Side-chain replacements in a nanobody against an immunity protein

The target was a contact-dependent growth inhibition system immunity protein from Actinomycetes, with the sequence: MTAAPDPRRSVEQLTRSHWPDPPPGATRLVTVAHALRRRPVGELTVEQLRLLIGQRIDLPHLLPLALRVLRADPLAEGDLYPGDLLAAVLRCTAEDWSGCPGAEAEVRELARTSGIRP

The starting nanobody, numbered sequentially along the chain like the target, was: QVQLQESGGGLVEAGGSLRLSCLGSGLIDSFMESGWFRQAPGKEREFVASIFYLSGGTNYADSVKGRFTISRDNAKNTVYLQMSSLKPEDTAVYYCAGLFAGEPLVWGQGTQVTVSS

Co-folded model of the target and the binder:
């Protein structure tokens, strides 16, 4: 189990990776992803976490936050269906979990007991 | 502004196959995720399948896993649902859906799939 990052910091701050501003005419997906990277991680909703994780953005910092949500409610629902956050997390690979010892096994156990599979 | 239109529904015998299409009037590559839902008479609308735009990751309801495949063709601005090994329990109106980040889902009008035994 790994400690979640300081909730007052954004992913942009945690990664020290500053994306350039979106170009004019950028899609809504691109625009929202850029904005969410600058939002304090403690303010990210379930759907906002699901968006970033599902697009495989900044996983090492977001997976511990998602795991905290899933421990409290494995069926946490973003905008699509009950358990859609867990479904997005389950698509992560062993490499994605390398910074989170034991977390992959915990997520698979949550999925097993909740009946949600990739 | 984006409108979704399903096609490809119809009557098919159990064990058969159908491919549903969902054509967008605007660029569907603006959706973070596209998907299919279905609603049988007297039941709530339920999730069937989805596909993330950037990662290409797919998700399926357990009831259709191994039988249905979601895909997309960005050049044709279309999302597909290939349905195989159809069962009478798959009978429903199938709806295409698109999710813009931070907005309510965009829904198509639905296409009827009827699987006879």
């Amino acid at each position: 189990m790994t400690a979640a990052p300081d909730p007052r910091r954004s992913v942009e701050q945690l990664t020290r990776s500053h994306w350039p501003d979106p170009p004019p005419g950028a899609t809504r997906l691109v625009t929202v992803a850029h904005a969410l990277r600058r939002r304090p991680v403690g303010e990210l909703t379930v759907e906002q976490l699901r968006l970033l994780i599902g697009q495989r953005i900044d996983l090492p910092h977001l997976l511990p936050l998602a795991l905290r949500v899933l421990r409290a409610d494995p069926l946490a629902e973003g905008d699509l269906y009950p358990g859609d956050l867990l479904a997005a997390v389950l698509r992560c690979t062993a490499e994605d979990w390398s910074g989170c010892p034991g977390a992959e096994a915990e997520v698979r156990e949550l999925a097993r007991t909740s009946g949600i599979r990739p | 502004q984006v409108q979704l239109q399903e096609s490809g529904g119809g009557l098919v015998e159990a064990g058969g196959s159908l491919r549903l299409s969902c054509l967008g009037s605007g660029l569907i590559d603006s959706f973070m995720e596209s998907g299919w839902f279905r609603q049988a008479p007297g039941k709530e609308r339920e999730f069937v399948a989805s596909i993330f735009y950037l990662s290409g990751g797919t998700n399926y309801a357990d009831s259709v896993k191994g039988r249905f495949t979601i895909s997309r063709d960005n050049a044709k601005n279309t999302v597909y649902l290939q349905m195989s090994s159809l069962k009478p329990e798959d009978t429903a109106v199938y709806y295409c859906a698109g999710l813009f980040a931070g907005e309510p889902l965009v829904w198509g009008q639905g296409t009827q799939v009827t699987v006879s035994s």

All structures and effects on binding were predicted by computer, and none was measured.

The first variant carried L54Y in CDR2, where the binder's leucine lay against target L29 and Q55 and made a backbone hydrogen bond to Q55. Judged against the starting design, L54Y conferred diminished predicted binding. The variant could not be placed reliably on the target, perhaps because the ring fitted poorly where leucine had sat. The starting sequence remained the working design.

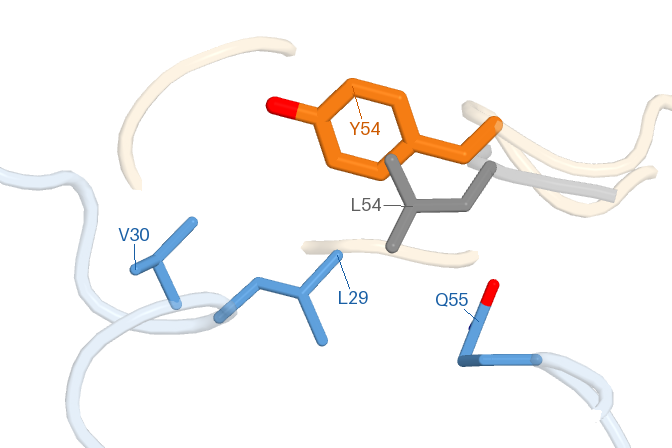
L54Y laid onto the earlier pose near target L29, V30 and Q55, with the old side chain in gray, the new one in orange and target residues in blue. The close-ups each come from a single predicted structure, whose polar contacts are dashed; the text counts only contacts that most of the models share.

In CDR3, L99I replaced a leucine that rested against target D79. According to the model, this likely enhanced binding. The isoleucine contacted target L80 instead, and binder F52 gained contact with target L51, although binder E33 lost L80 and binder A101 lost target R28 and V32. A hydrocarbon side chain probably found a better partner in leucine than in a charged aspartate. L99I entered the working design.

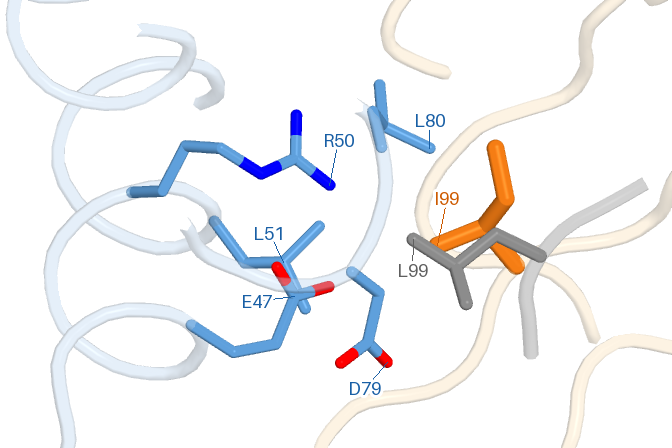
L99I with target E47, R50, L51, D79 and L80.

G102E added a side chain at a CDR3 position that had only grazed target E47. This variant was predicted to bind the target better. The glutamate lay against target Q48, and a backbone hydrogen bond formed with target D79. These contacts, perhaps together with a less flexible loop, could account for the gain. G102E was kept.

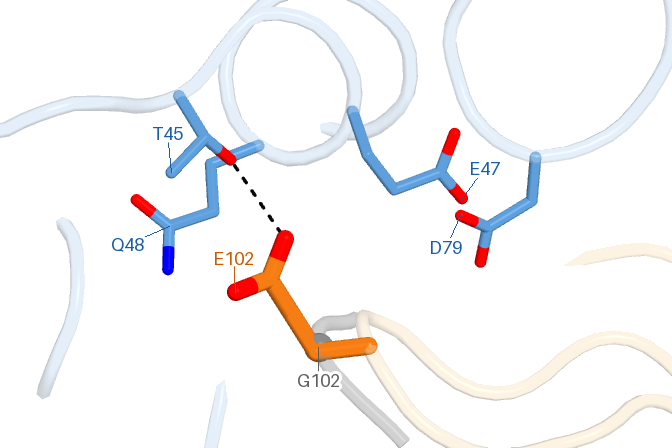
G102E with target T45, E47, Q48 and D79.

L54I changed the branching of the CDR2 leucine that touched target L29 and Q55. The calculation indicated a large fall in affinity, and it gave no dependable binding arrangement. Isoleucine is as large and as hydrophobic as leucine but branches closer to the backbone, so shape appeared to matter here. Leucine was retained.

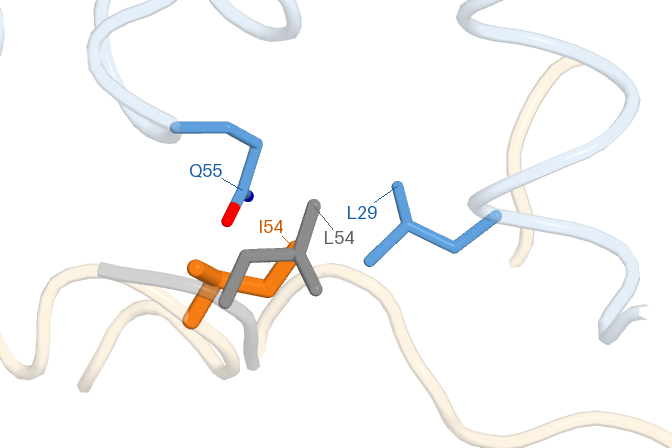
L54I with target L29 and Q55.

A101M lengthened a CDR3 residue that sat just within reach of target V32, E47, L51 and D79. In silico, it lowered affinity sharply, and the position of the binder became uncertain. A small residue with so many near neighbors may have had no room to grow. The working design kept its alanine.

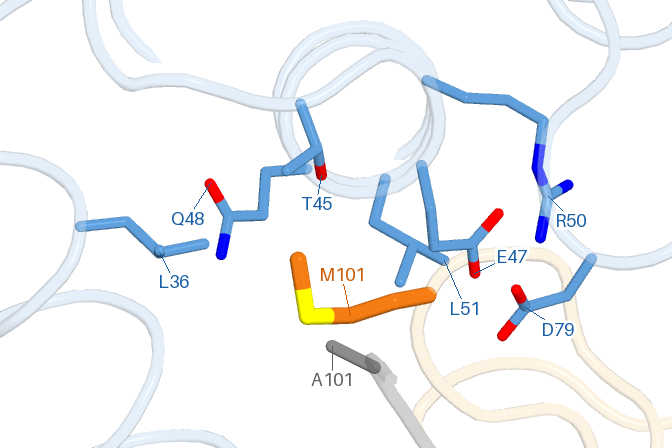
A101M laid onto the earlier pose among target L36, T45, E47, Q48, R50, L51 and D79.

L54Q put a polar amide in place of the binder leucine beside target L29 and Q55. Relative to the working design, it conferred greatly diminished predicted binding, again without a trustworthy model of the complex. Taken with the tyrosine and isoleucine variants, this suggested that the site needed both the shape and the nonpolar surface of leucine. L54Q was discarded.

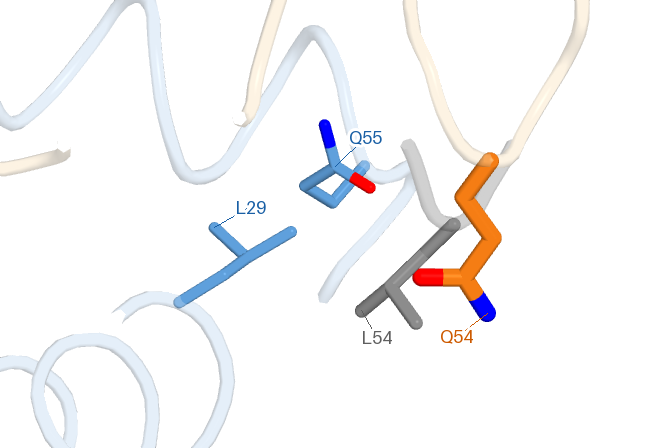
L54Q with target L29 and Q55.

The next variant combined S30N in CDR1 with G57I in CDR2. The serine had skirted target R28 and L29, and the glycine had made no consistent contact. By the model's account, the pair likely enhanced binding. Binder N30 lay against target R28 and hydrogen bonded to its backbone, while binder I57 rested on target R56 and R91, whose long side chains offer nonpolar surface as well as charge. Binder N59 also reached R91, and binder F47 lost target L80. Both replacements added contacts, so neither could be credited alone, and both were carried forward.

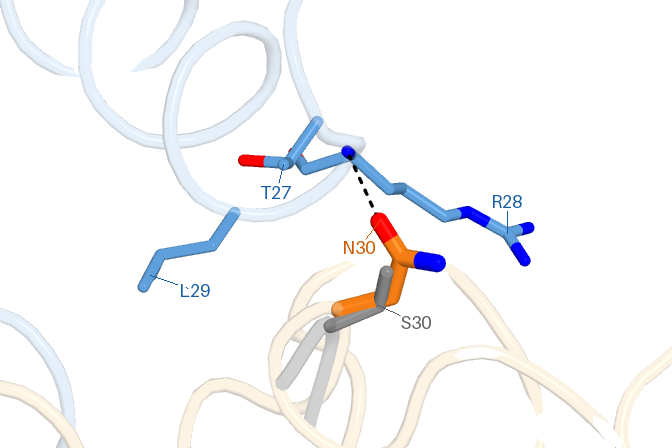
S30N with target T27, R28 and L29.

S55T added a methyl group to a CDR2 serine that hydrogen bonded to the backbone of target G54 and touched target Q55. The variant was expected to bind about as well as the working design. Threonine preserved both interactions and reached target R56, and binder F47 regained target L80. The hydroxyl common to both residues was probably the useful feature. Serine stayed.

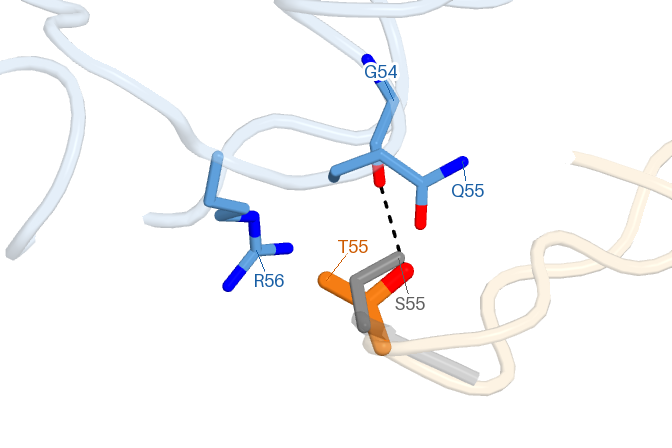
S55T with target G54, Q55 and R56.

N59W introduced a large aromatic group in CDR2, where the asparagine had touched target R91. Computed affinity dropped steeply. Yet the tryptophan contacted target Y81, A87, L90, R91, I116, R117 and P118, and the smaller shifts elsewhere were mixed. The contacts did not explain the loss, and they showed that touching more of a target need not improve a design. N59W was not adopted.

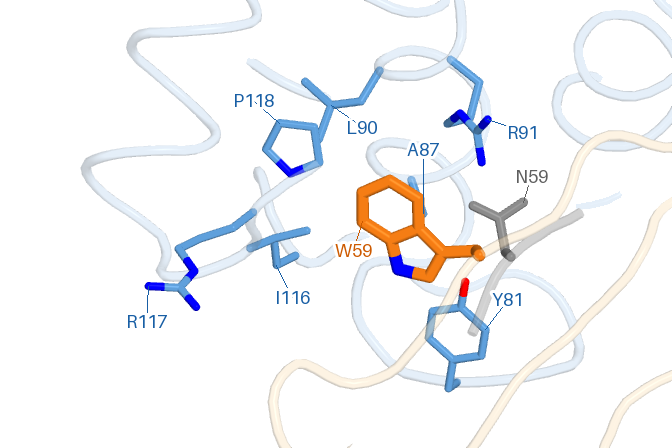
N59W with target Y81, A87, L90, R91, I116, R117 and P118.

D29S removed a negative charge from a CDR1 position at the fringe of target T27 and L29. In silico, it raised affinity for the target. The serine made no more contact than the aspartate had, but neighboring binder N30 gained a backbone-to-backbone hydrogen bond with target L29, while binder M32 lost target V32. The benefit may therefore have been indirect, arising from the way the loop settled. D29S joined the working design.

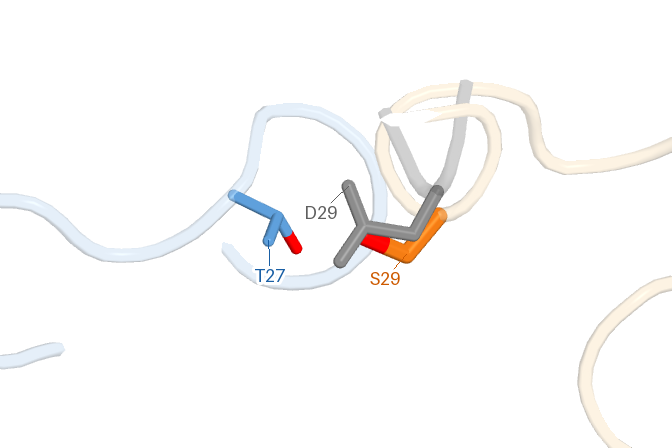
D29S with target T27.

I99R placed a positive charge at the CDR3 position where isoleucine now lay against target L51 and L80. Compared with the working design, it conferred much weaker predicted binding. The arginine formed salt bridges with target E47 and D79 but gave up L80. Binder E33 came close to the like-charged E47 and lost L51, binder F52 lost target A88, and the bond between binder N30 and target L29 disappeared. The new ion pairs apparently could not repay the disturbance of a hydrophobic patch. Isoleucine was retained.

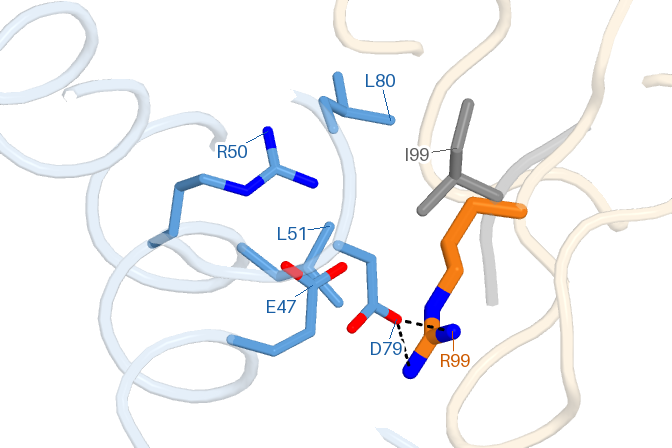
I99R with target E47, R50, L51, D79 and L80.

E103R and L105K were made together in CDR3, where the glutamate had formed a salt bridge with target R28 and the leucine had touched target D79. The model suggested that the pair diminished binding. Binder R103 now faced R28 with the same charge, and binder K105 hydrogen bonded to the backbone of D79. Binder E33 again approached target E47, and contacts with target A88 and R91 were lost. Turning attraction into repulsion was a plausible cause, but the two replacements were not tested separately. Neither was kept.

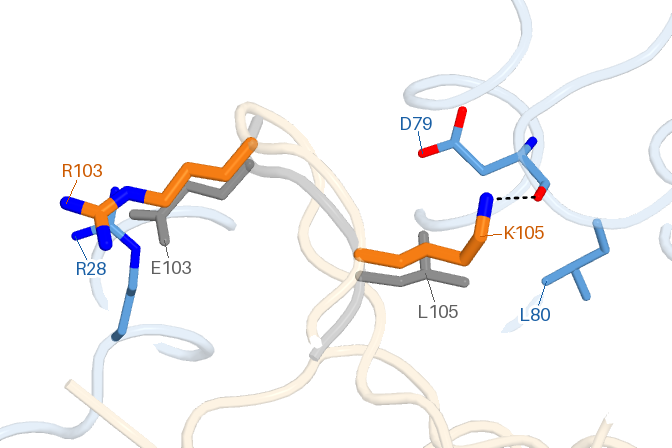
E103R and L105K with target R28, D79 and L80.

L54Y was then tried in the current working design, whose leucine still touched target L29 and Q55. The variant was predicted to bind the target worse. This time the complex could be modelled: tyrosine kept the L29 contact and the backbone hydrogen bond but no longer packed against Q55. Despite small gains nearby, the bond from binder N30 to target L29 and contacts with target L51 and A88 were lost. This again pointed to a close fit for leucine, which stayed.

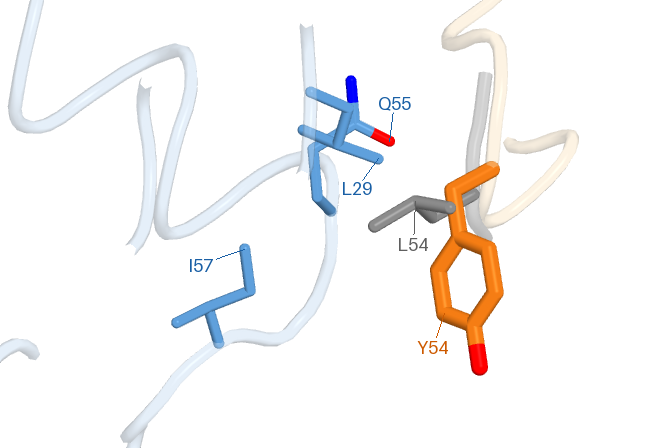
L54Y with target L29, Q55 and I57.

S55T was also repeated, with the binder's serine still bonded to the backbone of target G54 and touching Q55. Computed affinity was essentially flat. Threonine once more kept these interactions and added target R56, a contact that seemed to be worth little. The working design was unchanged.

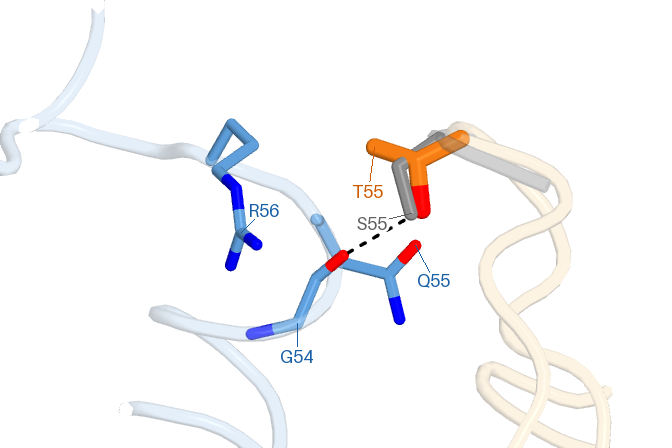
S55T in the updated design, with target G54, Q55 and R56.

M32F altered a CDR1 methionine that lay against target L29 and L51 and made a backbone hydrogen bond to target Q55. In silico, it left affinity about the same. Phenylalanine preserved those interactions and extended its packing to target V32, A33 and Q55. This largely nonpolar surface seemed to accept a ring without rewarding it, and methionine remained.

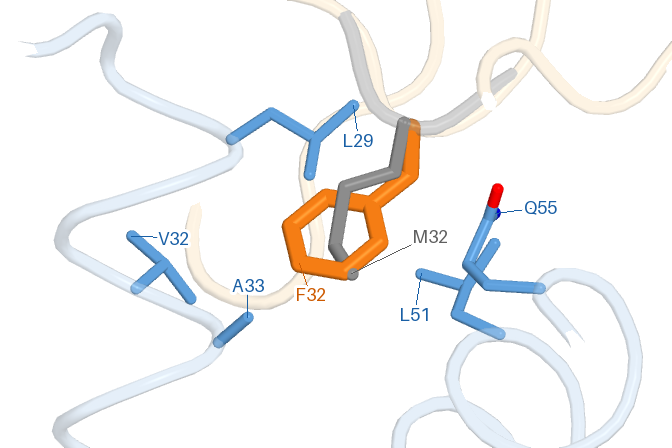
M32F with target L29, V32, A33, L51 and Q55.

S50R enlarged a CDR2 serine that only brushed target L80. Judged against the working design, it conferred far poorer predicted binding, and no credible placement on the target emerged. A long, charged side chain may have been hard to accommodate beside that leucine. S50R was set aside.

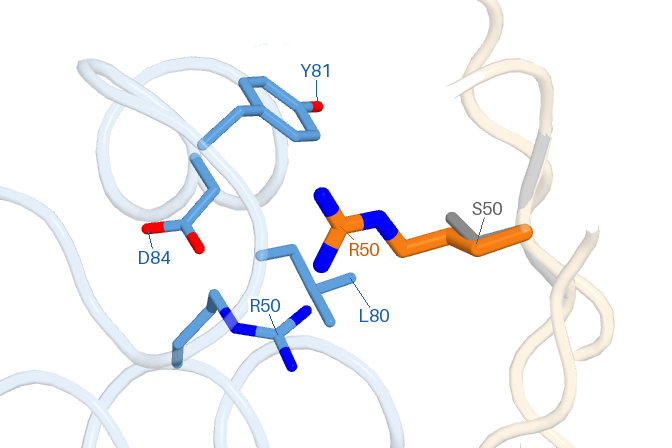
S50R laid onto the earlier pose near target R50, L80, Y81 and D84.

M32L was paired with S55T. The binder's methionine had contacted target L29, L51 and the Q55 site, and its serine target G54 and Q55. From the model, the combination likely diminished binding. Leucine kept the methionine's contacts and added target R28 and V32, and threonine behaved as before, but binder N30 lost its bond to target L29 and binder N59 lost target R91. Since S55T alone had been neutral in this design, M32L was the likelier cause, possibly because its branched shape fitted less well than methionine or a flat ring. Neither replacement was kept.

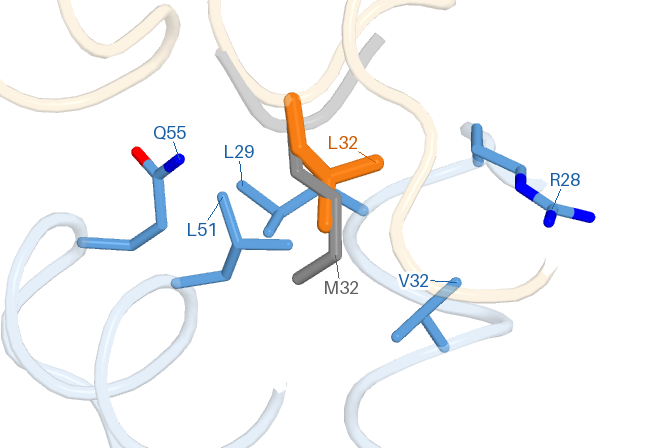
M32L with target R28, L29, V32, L51 and Q55.

The best design overall carried D29S, S30N, G57I, L99I and G102E. It was predicted to bind far better than the starting nanobody, and its interface was modelled with confidence. Its sequence was: QVQLQESGGGLVEAGGSLRLSCLGSGLISNFMESGWFRQAPGKEREFVASIFYLSGITNYADSVKGRFTISRDNAKNTVYLQMSSLKPEDTAVYYCAGIFAEEPLVWGQGTQVTVSS

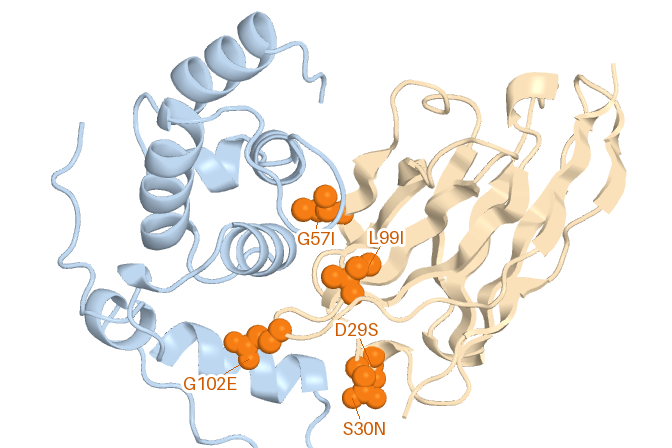
The whole final complex, with the target in pale blue, the binder in pale orange and the side chains that differ from the start as orange spheres.

The predictions favored a binder that covered the target's L29, L51 and L80 with well-fitted hydrophobic side chains. On the binder, this meant leucine at 54, isoleucine at 99 and methionine or phenylalanine at 32, supported by F37, F47, F52 and Y53, which were never varied. Hydrogen bonds to the target backbone came from asparagine at 30 and serine or threonine at 55. Serine was preferred to aspartate at 29, and isoleucine at 57, introduced together with N30, lay against target R56 and R91.

Acidic binder residues met the target's arginines: in the final model, E33 paired with R50, E103 with R28, and E102, unlike in its first model, with R39. The predictions disfavored the larger side chains tried at binder positions 50, 59 and 101, every replacement tried at 54, and probably leucine at 32. They also disfavored each variant that added a basic residue, even when it formed new salt bridges.